Biochemist: The target is a growth inhibitor from unclassified Chloroflexota: MIGFNRGDVILINFVFSDESGIKLRPAIVVSSDDYHQGRNESVILAVTSRIDRLLIGDHVMADWKEAGLLYPSVATGIIRTINQDMIDRKLGTISSADMRAIDSNLHIMLNLS

The starting binder is an antibody Fv: VH: EVQLVESGGGLVQPGGSLRLSCAASGFTSSDFYLHWVRQAPGKGLEWVASIRTNFGSTSYADSVKGRFTISADTSKNTAYLQMNSLRAEDTAVYYCARSVYGPLDYWGQGTLVTVSS VL: DIQMTQSPSSLSASVGDRVTITCRASQSVGDDLAWYQQKPGKAPKLLIYSATNLHSGVPSRFSGSRSGTDFTLTISSLQPEDFATYYCQQDFSNPLTFGQGTKVEIK

In silico complex, binder last:
Amino acid sequence: MIGFNRGDVILINFVFSDESGIKLRPAIVVSSDDYHQGRNESVILAVTSRIDRLLIGDHVMADWKEAGLLYPSVATGIIRTINQDMIDRKLGTISSADMRAIDSNLHIMLNLS
Amino acid sequence: EVQLVESGGGLVQPGGSLRLSCAASGFTSSDFYLHWVRQAPGKGLEWVASIRTNFGSTSYADSVKGRFTISADTSKNTAYLQMNSLRAEDTAVYYCARSVYGPLDYWGQGTLVTVSS
Amino acid sequence: DIQMTQSPSSLSASVGDRVTITCRASQSVGDDLAWYQQKPGKAPKLLIYSATNLHSGVPSRFSGSRSGTDFTLTISSLQPEDFATYYCQQDFSNPLTFGQGTKVEIK
Repeated sequence: MIGFNRGDVILINFVFSDESGIKLRPAIVVSSDDYHQGRNESVILAVTSRIDRLLIGDHVMADWKEAGLLYPSVATGIIRTINQDMIDRKLGTISSADMRAIDSNLHIMLNLS
Repeated sequence: EVQLVESGGGLVQPGGSLRLSCAASGFTSSDFYLHWVRQAPGKGLEWVASIRTNFGSTSYADSVKGRFTISADTSKNTAYLQMNSLRAEDTAVYYCARSVYGPLDYWGQGTLVTVSS
Repeated sequence: DIQMTQSPSSLSASVGDRVTITCRASQSVGDDLAWYQQKPGKAPKLLIYSATNLHSGVPSRFSGSRSGTDFTLTISSLQPEDFATYYCQQDFSNPLTFGQGTKVEIK
């Protein structure tokens, strides 16, 4: 089975026109491997290069280059469920330090701790 | 370390053909969009064509559809622009440029194509 | 197709001046706008991506901003090496489109 794992840094296809091509956006898989069993969805955090304004749930990635991103990046608190068919490819894997920060932010923003 | 190098420009008669090459090196992935952007003498930049290097998906400006063909050889990390039925208005410097998900972050030096009798 | 309209077409300014170049998109492009600098006889080089972010190695006197479909490139204190033509470009959708360019001349 070809699948994606929690912590994968991915590019997501957004289709804006039948003829114009695909607009790719980076994201981080935060849904567990157990969540992926028996379904074709993943839960992701949107990634942005807008480092000039941070909101609750945002994390400035320390190891963005090692994770395969091309630019200094923020893992945002914007959670989306996507169909895995929208995933263009994997860029890399988030570092343990950045994932721990994201986990902390998820607890805060969803009021789980 | 990261380079895009164009070649293949020159002088050609109207109705003639020419093939441009863009060799990419130093990139960590071979899967990106490679674009041809041209600039007529004294004019601005005009997008011409794009290819996704590993999948062959292509797009073209209306001004070149049916006359130009973009292709890629992934084993050589090289894209090509086959230009047929050339016209005087195709005279320009042709740049290749790269994107993955965002801007054209790397550009080649350009190669001059002159279409003149 | 998304048209990008730059103004002015050209300007002259002295070293130390604040220079502002504007670019308007004919429809929403979100933050998917880049600015390029091109010196005579050279390839364009990326200055600003995602409307506001400085590309690596670009001096901090350059900045970008967005208000709706209006985008601005600002040079806070013009330097002699900033003599060039500047282009905006949307990467929201194909066809990729550029503004017509703004030539900045140093007096």

What is the site like?

Structural biologist: It has a hydrophobic patch, L11, L24, P26, L70 and Y71, bordered by charged K23, R25, R50, D88 and R89. Binder residues carry HC or LC, for heavy or light chain, numbered sequentially along each; unprefixed residues are the target's. All structures and binding changes are computed, not measured in the lab. Each candidate derives from the template, the best design so far.

Biochemist: Is the binder worse after HC Y101K?

Structural biologist: Yes, it is predicted to bind far worse. In CDR-H3, HC Y101 lies across the hydrophobic patch and hydrogen-bonds to the L70 backbone. The lysine candidate cannot be placed reliably; a charge probably suits this greasy surface poorly.

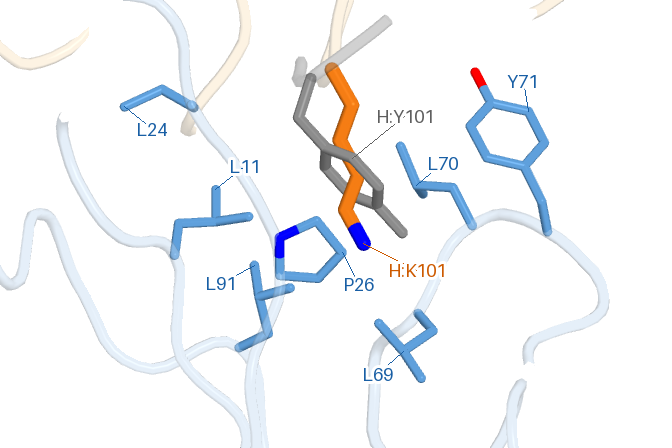
HC Y101K overlaid on the template's pose near L11, L24 and Y71, with the old side chain gray, the new orange and target residues blue. These views use one predicted model apiece and draw its polar contacts as dashes; the discussion ignores those that don't recur across predictions.

Biochemist: Does binding get worse or better with HC F32Y/LC N94P?

Structural biologist: Neither, in the prediction. HC 32 makes no steady target contact with either ring. In CDR-L3, proline gives up the asparagine's hydrogen bond to the S20 backbone and only grazes I22, so that bond seems dispensable.

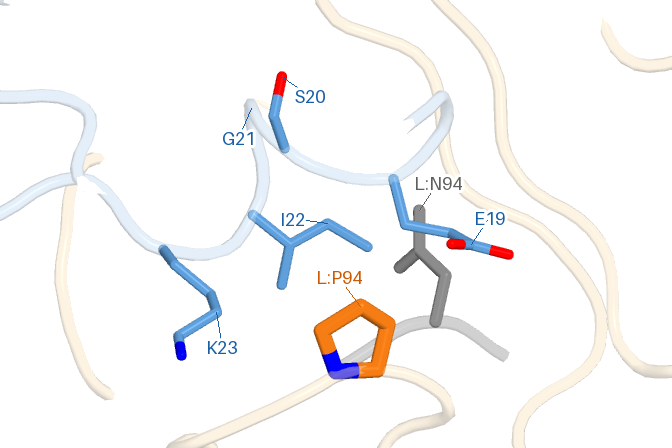
LC N94P beside S20, G21 and I22.

Biochemist: Would HC Y101F/LC D31G be a step backward?

Structural biologist: Yes, predicted binding worsens sharply. Phenylalanine lacks the tyrosine's hydroxyl, and glycine cannot make LC D31's salt bridge to R50. No dependable pose emerges, and either loss could be responsible.

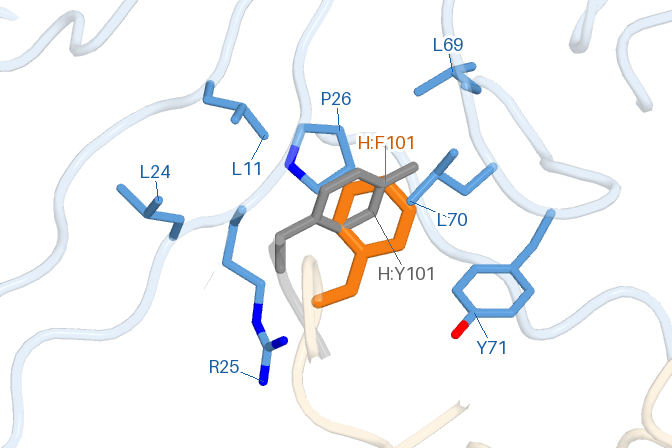
HC Y101F among L11, L24, L70 and Y71.

Biochemist: Can HC V100W out-bind the template?

Structural biologist: No, it is a predicted tie. Valine touches L70, while tryptophan also reaches L11, L24 and R89. However, HC D31 loses its backbone hydrogen bond to R89, and HC P103 and HC D105 lose contacts with Y71, perhaps cancelling the gain.

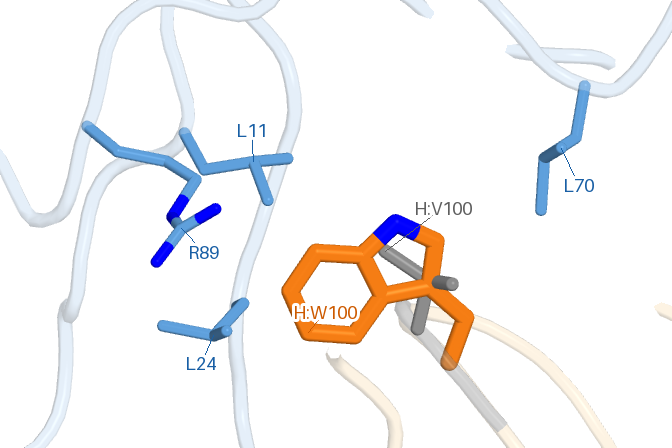
HC V100W with L11, L24, L70 and R89.

Biochemist: Is the binder worse after LC N53S?

Structural biologist: No, it is predicted to bind far better, and becomes the template. Serine keeps this CDR-L2 position's hydrogen bond to the S49 backbone, while LC S50 now nestles against S49 and R50. The shorter side chain may let the loop sit closer.

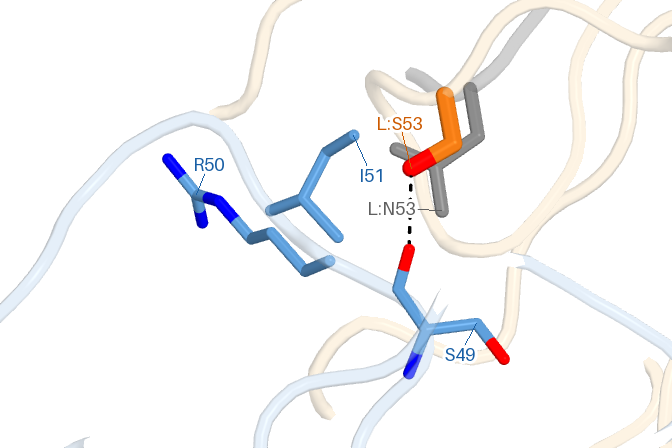
LC N53S beside S49, R50 and I51.

Biochemist: Worse or better with HC Y101W/LC D31E?

Structural biologist: Much worse, by the prediction, and its placement is uncertain. Tryptophan may fit the tyrosine's hydrophobic patch badly, or the longer glutamate may misalign the R50 salt bridge; the two cannot be separated.

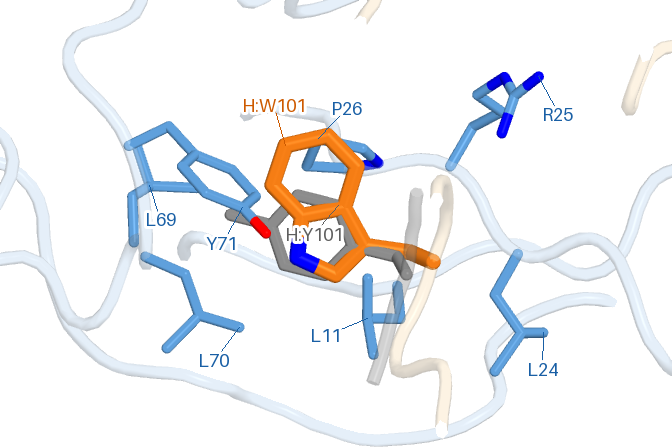
HC Y101W among L11, L24, L70 and Y71.

Biochemist: Would HC R52K be a step backward?

Structural biologist: No, a predicted step forward, and it joins the template. Both residues at this CDR-H2 position form a salt bridge with D88 and sit near the like-charged R89, so the contacts don't explain the gain.

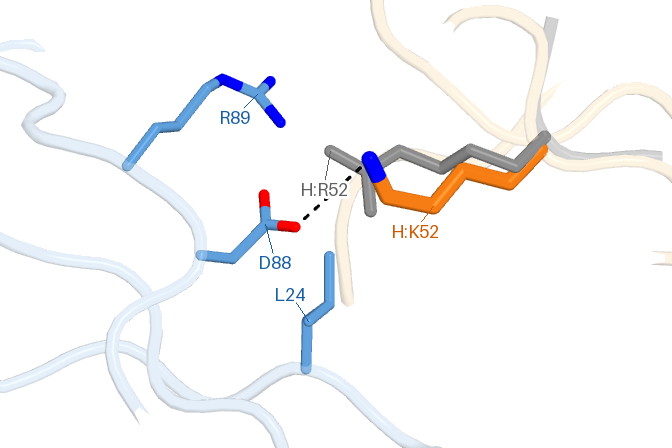
HC R52K with L24, D88 and R89.

Biochemist: Can HC V100Y/HC Y101I out-bind the template?

Structural biologist: No, it is expected to fall far short, with no trustworthy pose. Both original residues rest on L70. Moving the tyrosine one position earlier apparently cannot reproduce their fit to the patch.

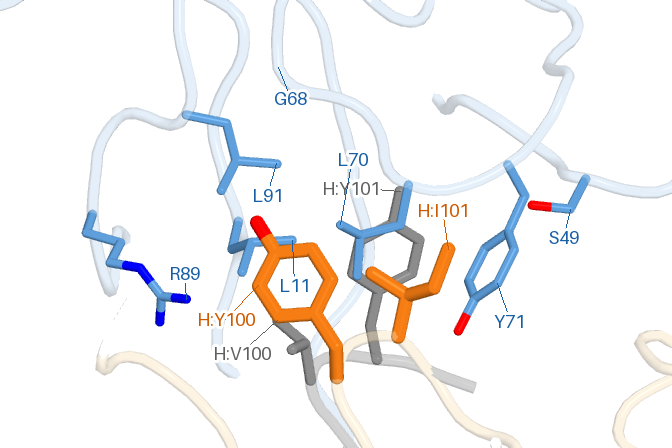
HC V100Y/HC Y101I overlaid on the template's pose near L11, L70 and Y71.

Biochemist: Is the binder worse after LC N94H?

Structural biologist: No, modelled binding is about the same. Asparagine lies against S20 and G21 and hydrogen-bonds to the S20 backbone. Histidine makes just a backbone-to-backbone bond with S20, which needs no particular side chain. The template keeps asparagine.

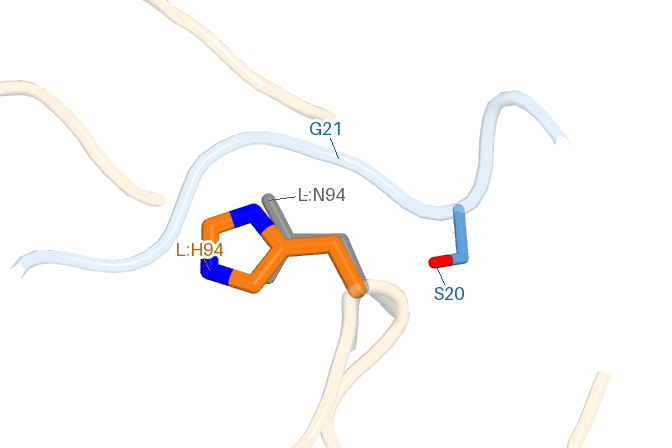
LC N94H beside S20 and G21.

Biochemist: Does LC F92Y make binding worse or better?

Structural biologist: Neither, as computed. The CDR-L3 ring only skims K23 and R25, and tyrosine also brushes F16, while LC N94 loses contact with G21. The position looks peripheral.

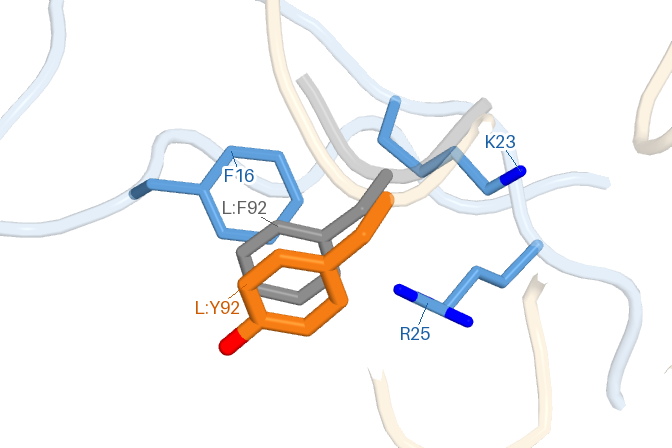
LC F92Y with F16, K23 and R25.

Biochemist: Would HC D31S/HC K52R be a step backward?

Structural biologist: Yes, predicted binding worsens. In CDR-H1, serine keeps the backbone hydrogen bond to R89 but loses the aspartate's salt bridge and packing there. The other mutation undoes an earlier gain, so serine's own cost is unclear.

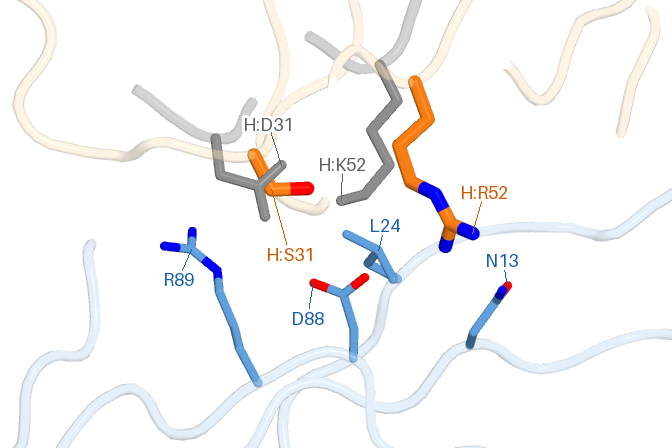
HC D31S/HC K52R with L24, D88 and R89.

Biochemist: Can LC D31Y/LC S53W out-bind the template?

Structural biologist: No, its computed binding falls far short. Tyrosine trades the R50 salt bridge for packing against R50 and I51. Tryptophan keeps the S49 backbone bond and reaches P72, but LC Y49 and LC S50 stop packing against S49, suggesting crowding. A new salt bridge from LC R66 to D52 doesn't rescue the candidate.

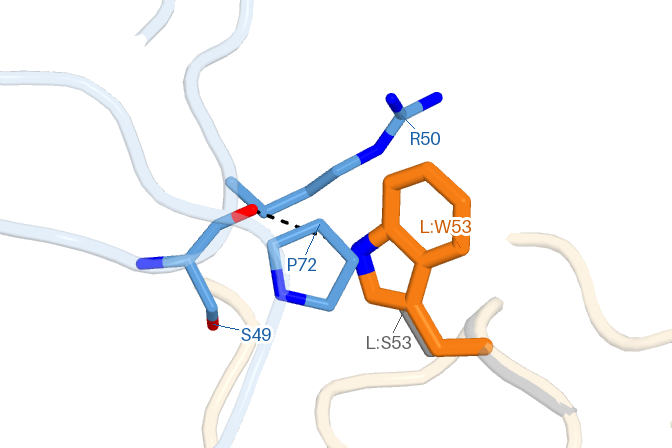
LC S53W near S49, R50 and P72, with the template overlaid on the candidate's pose.

Biochemist: Is the binder worse after HC Y101M?

Structural biologist: Yes, far worse in the prediction. Methionine still touches L11, P26, L70 and Y71, but loses L24 and the L70 backbone hydrogen bond. LC S50 also loses its packing against S49 and R50. Hydrophobicity alone seems insufficient here.

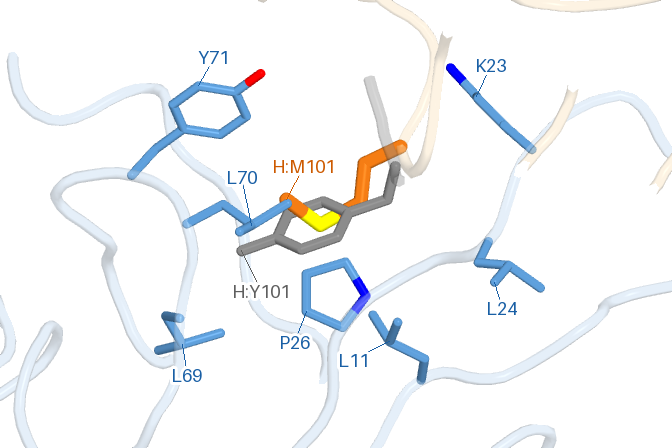
HC Y101M among L11, L24, P26, L70 and Y71.

Biochemist: Worse or better with HC Y33I/LC N94H?

Structural biologist: Better, as modelled, and both enter the template. Isoleucine keeps the tyrosine's L24 contact and adds I22. Histidine lies against G21 and I22, with a hydrogen bond to the backbone of I22 instead of S20. Since histidine alone ties, the gain probably comes from isoleucine or from the pairing.

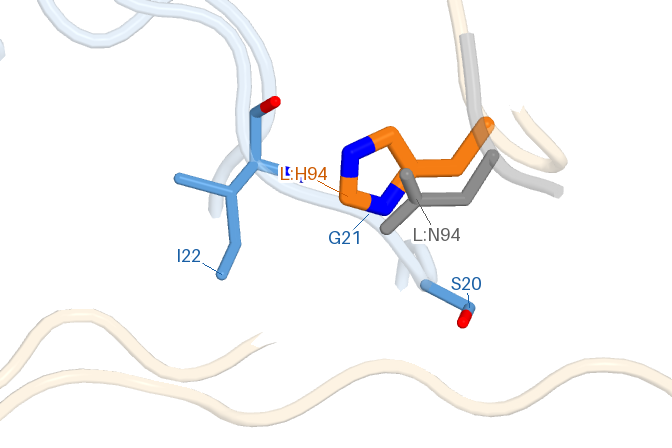
LC N94H beside S20, G21 and I22.

Biochemist: Would HC I33R/LC S53D be a step backward?

Structural biologist: Yes, a large predicted one, with no reliable placement. Arginine brings charge to the hydrophobic I22 and L24, while aspartate replaces the neutral partner of the S49 backbone. Either charge could be costly to bury.

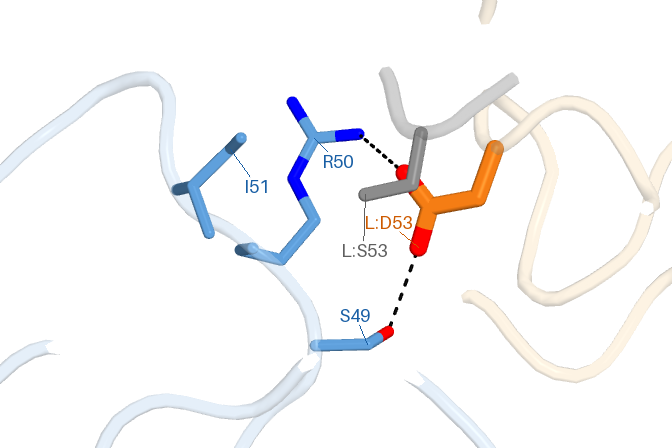
LC S53D beside S49, R50 and I51.

Biochemist: Can HC S50Q out-bind the template?

Structural biologist: No, it is expected to tie. Both residues hardly reach I22. LC H94 loses its hydrogen bond to the I22 backbone, which suggests that bond contributes little.

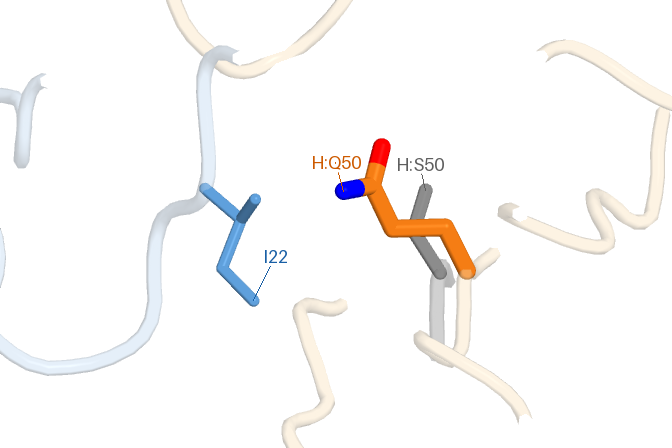
HC S50Q near I22.

Biochemist: Is the binder worse after HC I51N?

Structural biologist: No, predicted binding is about the same. Either residue makes only glancing contact with I22, probably too little for polarity to matter.

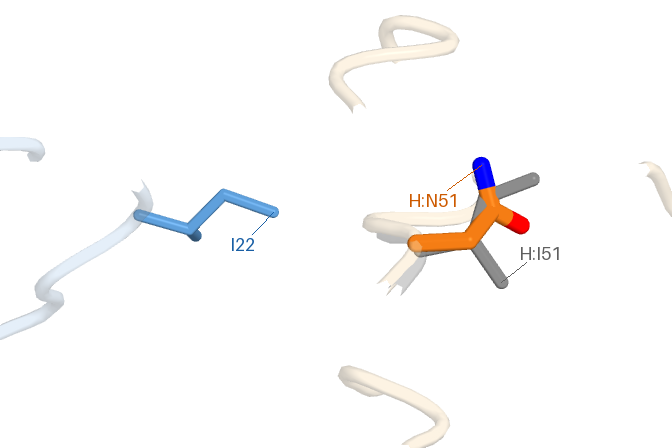
HC I51N near I22.

Biochemist: Does binding get worse or better with HC D31W/LC D31T?

Structural biologist: Far worse, as computed. Tryptophan rests against L11, R89 and L91, and threonine still touches R50, but the salt bridges to R89 and R50 are both gone. Packing apparently cannot replace charge pairing, though neither mutation is isolated.

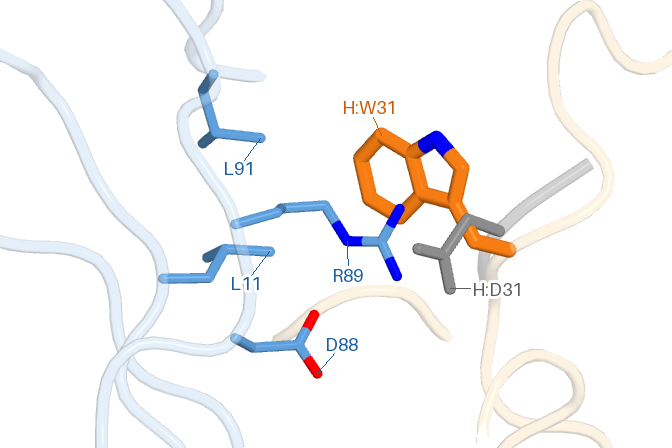
HC D31W with L11, D88, R89 and L91.

Biochemist: Which design is best overall?

Structural biologist: The one carrying HC Y33I/HC R52K/LC N53S/LC N94H, predicted to bind far better than the start: VH: EVQLVESGGGLVQPGGSLRLSCAASGFTSSDFILHWVRQAPGKGLEWVASIKTNFGSTSYADSVKGRFTISADTSKNTAYLQMNSLRAEDTAVYYCARSVYGPLDYWGQGTLVTVSS VL: DIQMTQSPSSLSASVGDRVTITCRASQSVGDDLAWYQQKPGKAPKLLIYSATSLHSGVPSRFSGSRSGTDFTLTISSLQPEDFATYYCQQDFSHPLTFGQGTKVEIK

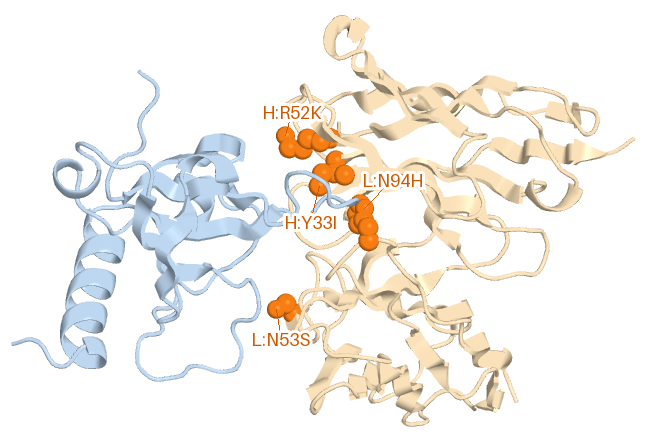
The whole final complex, target pale blue and binder pale orange, with side chains that differ from the start as orange spheres.

Biochemist: So what does this target want from a binder?

Structural biologist: The predictions favor tyrosine at HC 101, covering the hydrophobic patch and hydrogen-bonding to the L70 backbone. Around it, they favor complementary charges: HC D31 for R89, LC D31 for R50, and lysine over arginine at HC 52 for D88. LC D32 and LC D91 also pair with R25 and K23, though no candidate tests them. A small, neutral serine suits LC 53 beside S49, and HC I33 together with LC H94 suits the surface around I22.

They argue against replacing HC Y101. Removing the aspartate at HC 31 or LC 31, adding bulk or charge at LC 53, and adding charge at HC 33 also look unfavorable, although that evidence comes only from paired mutations. Changes at the fringe, such as HC 50, HC 51 and LC 92, bring no predicted gain, and neither does simply reaching more of the target with a larger ring.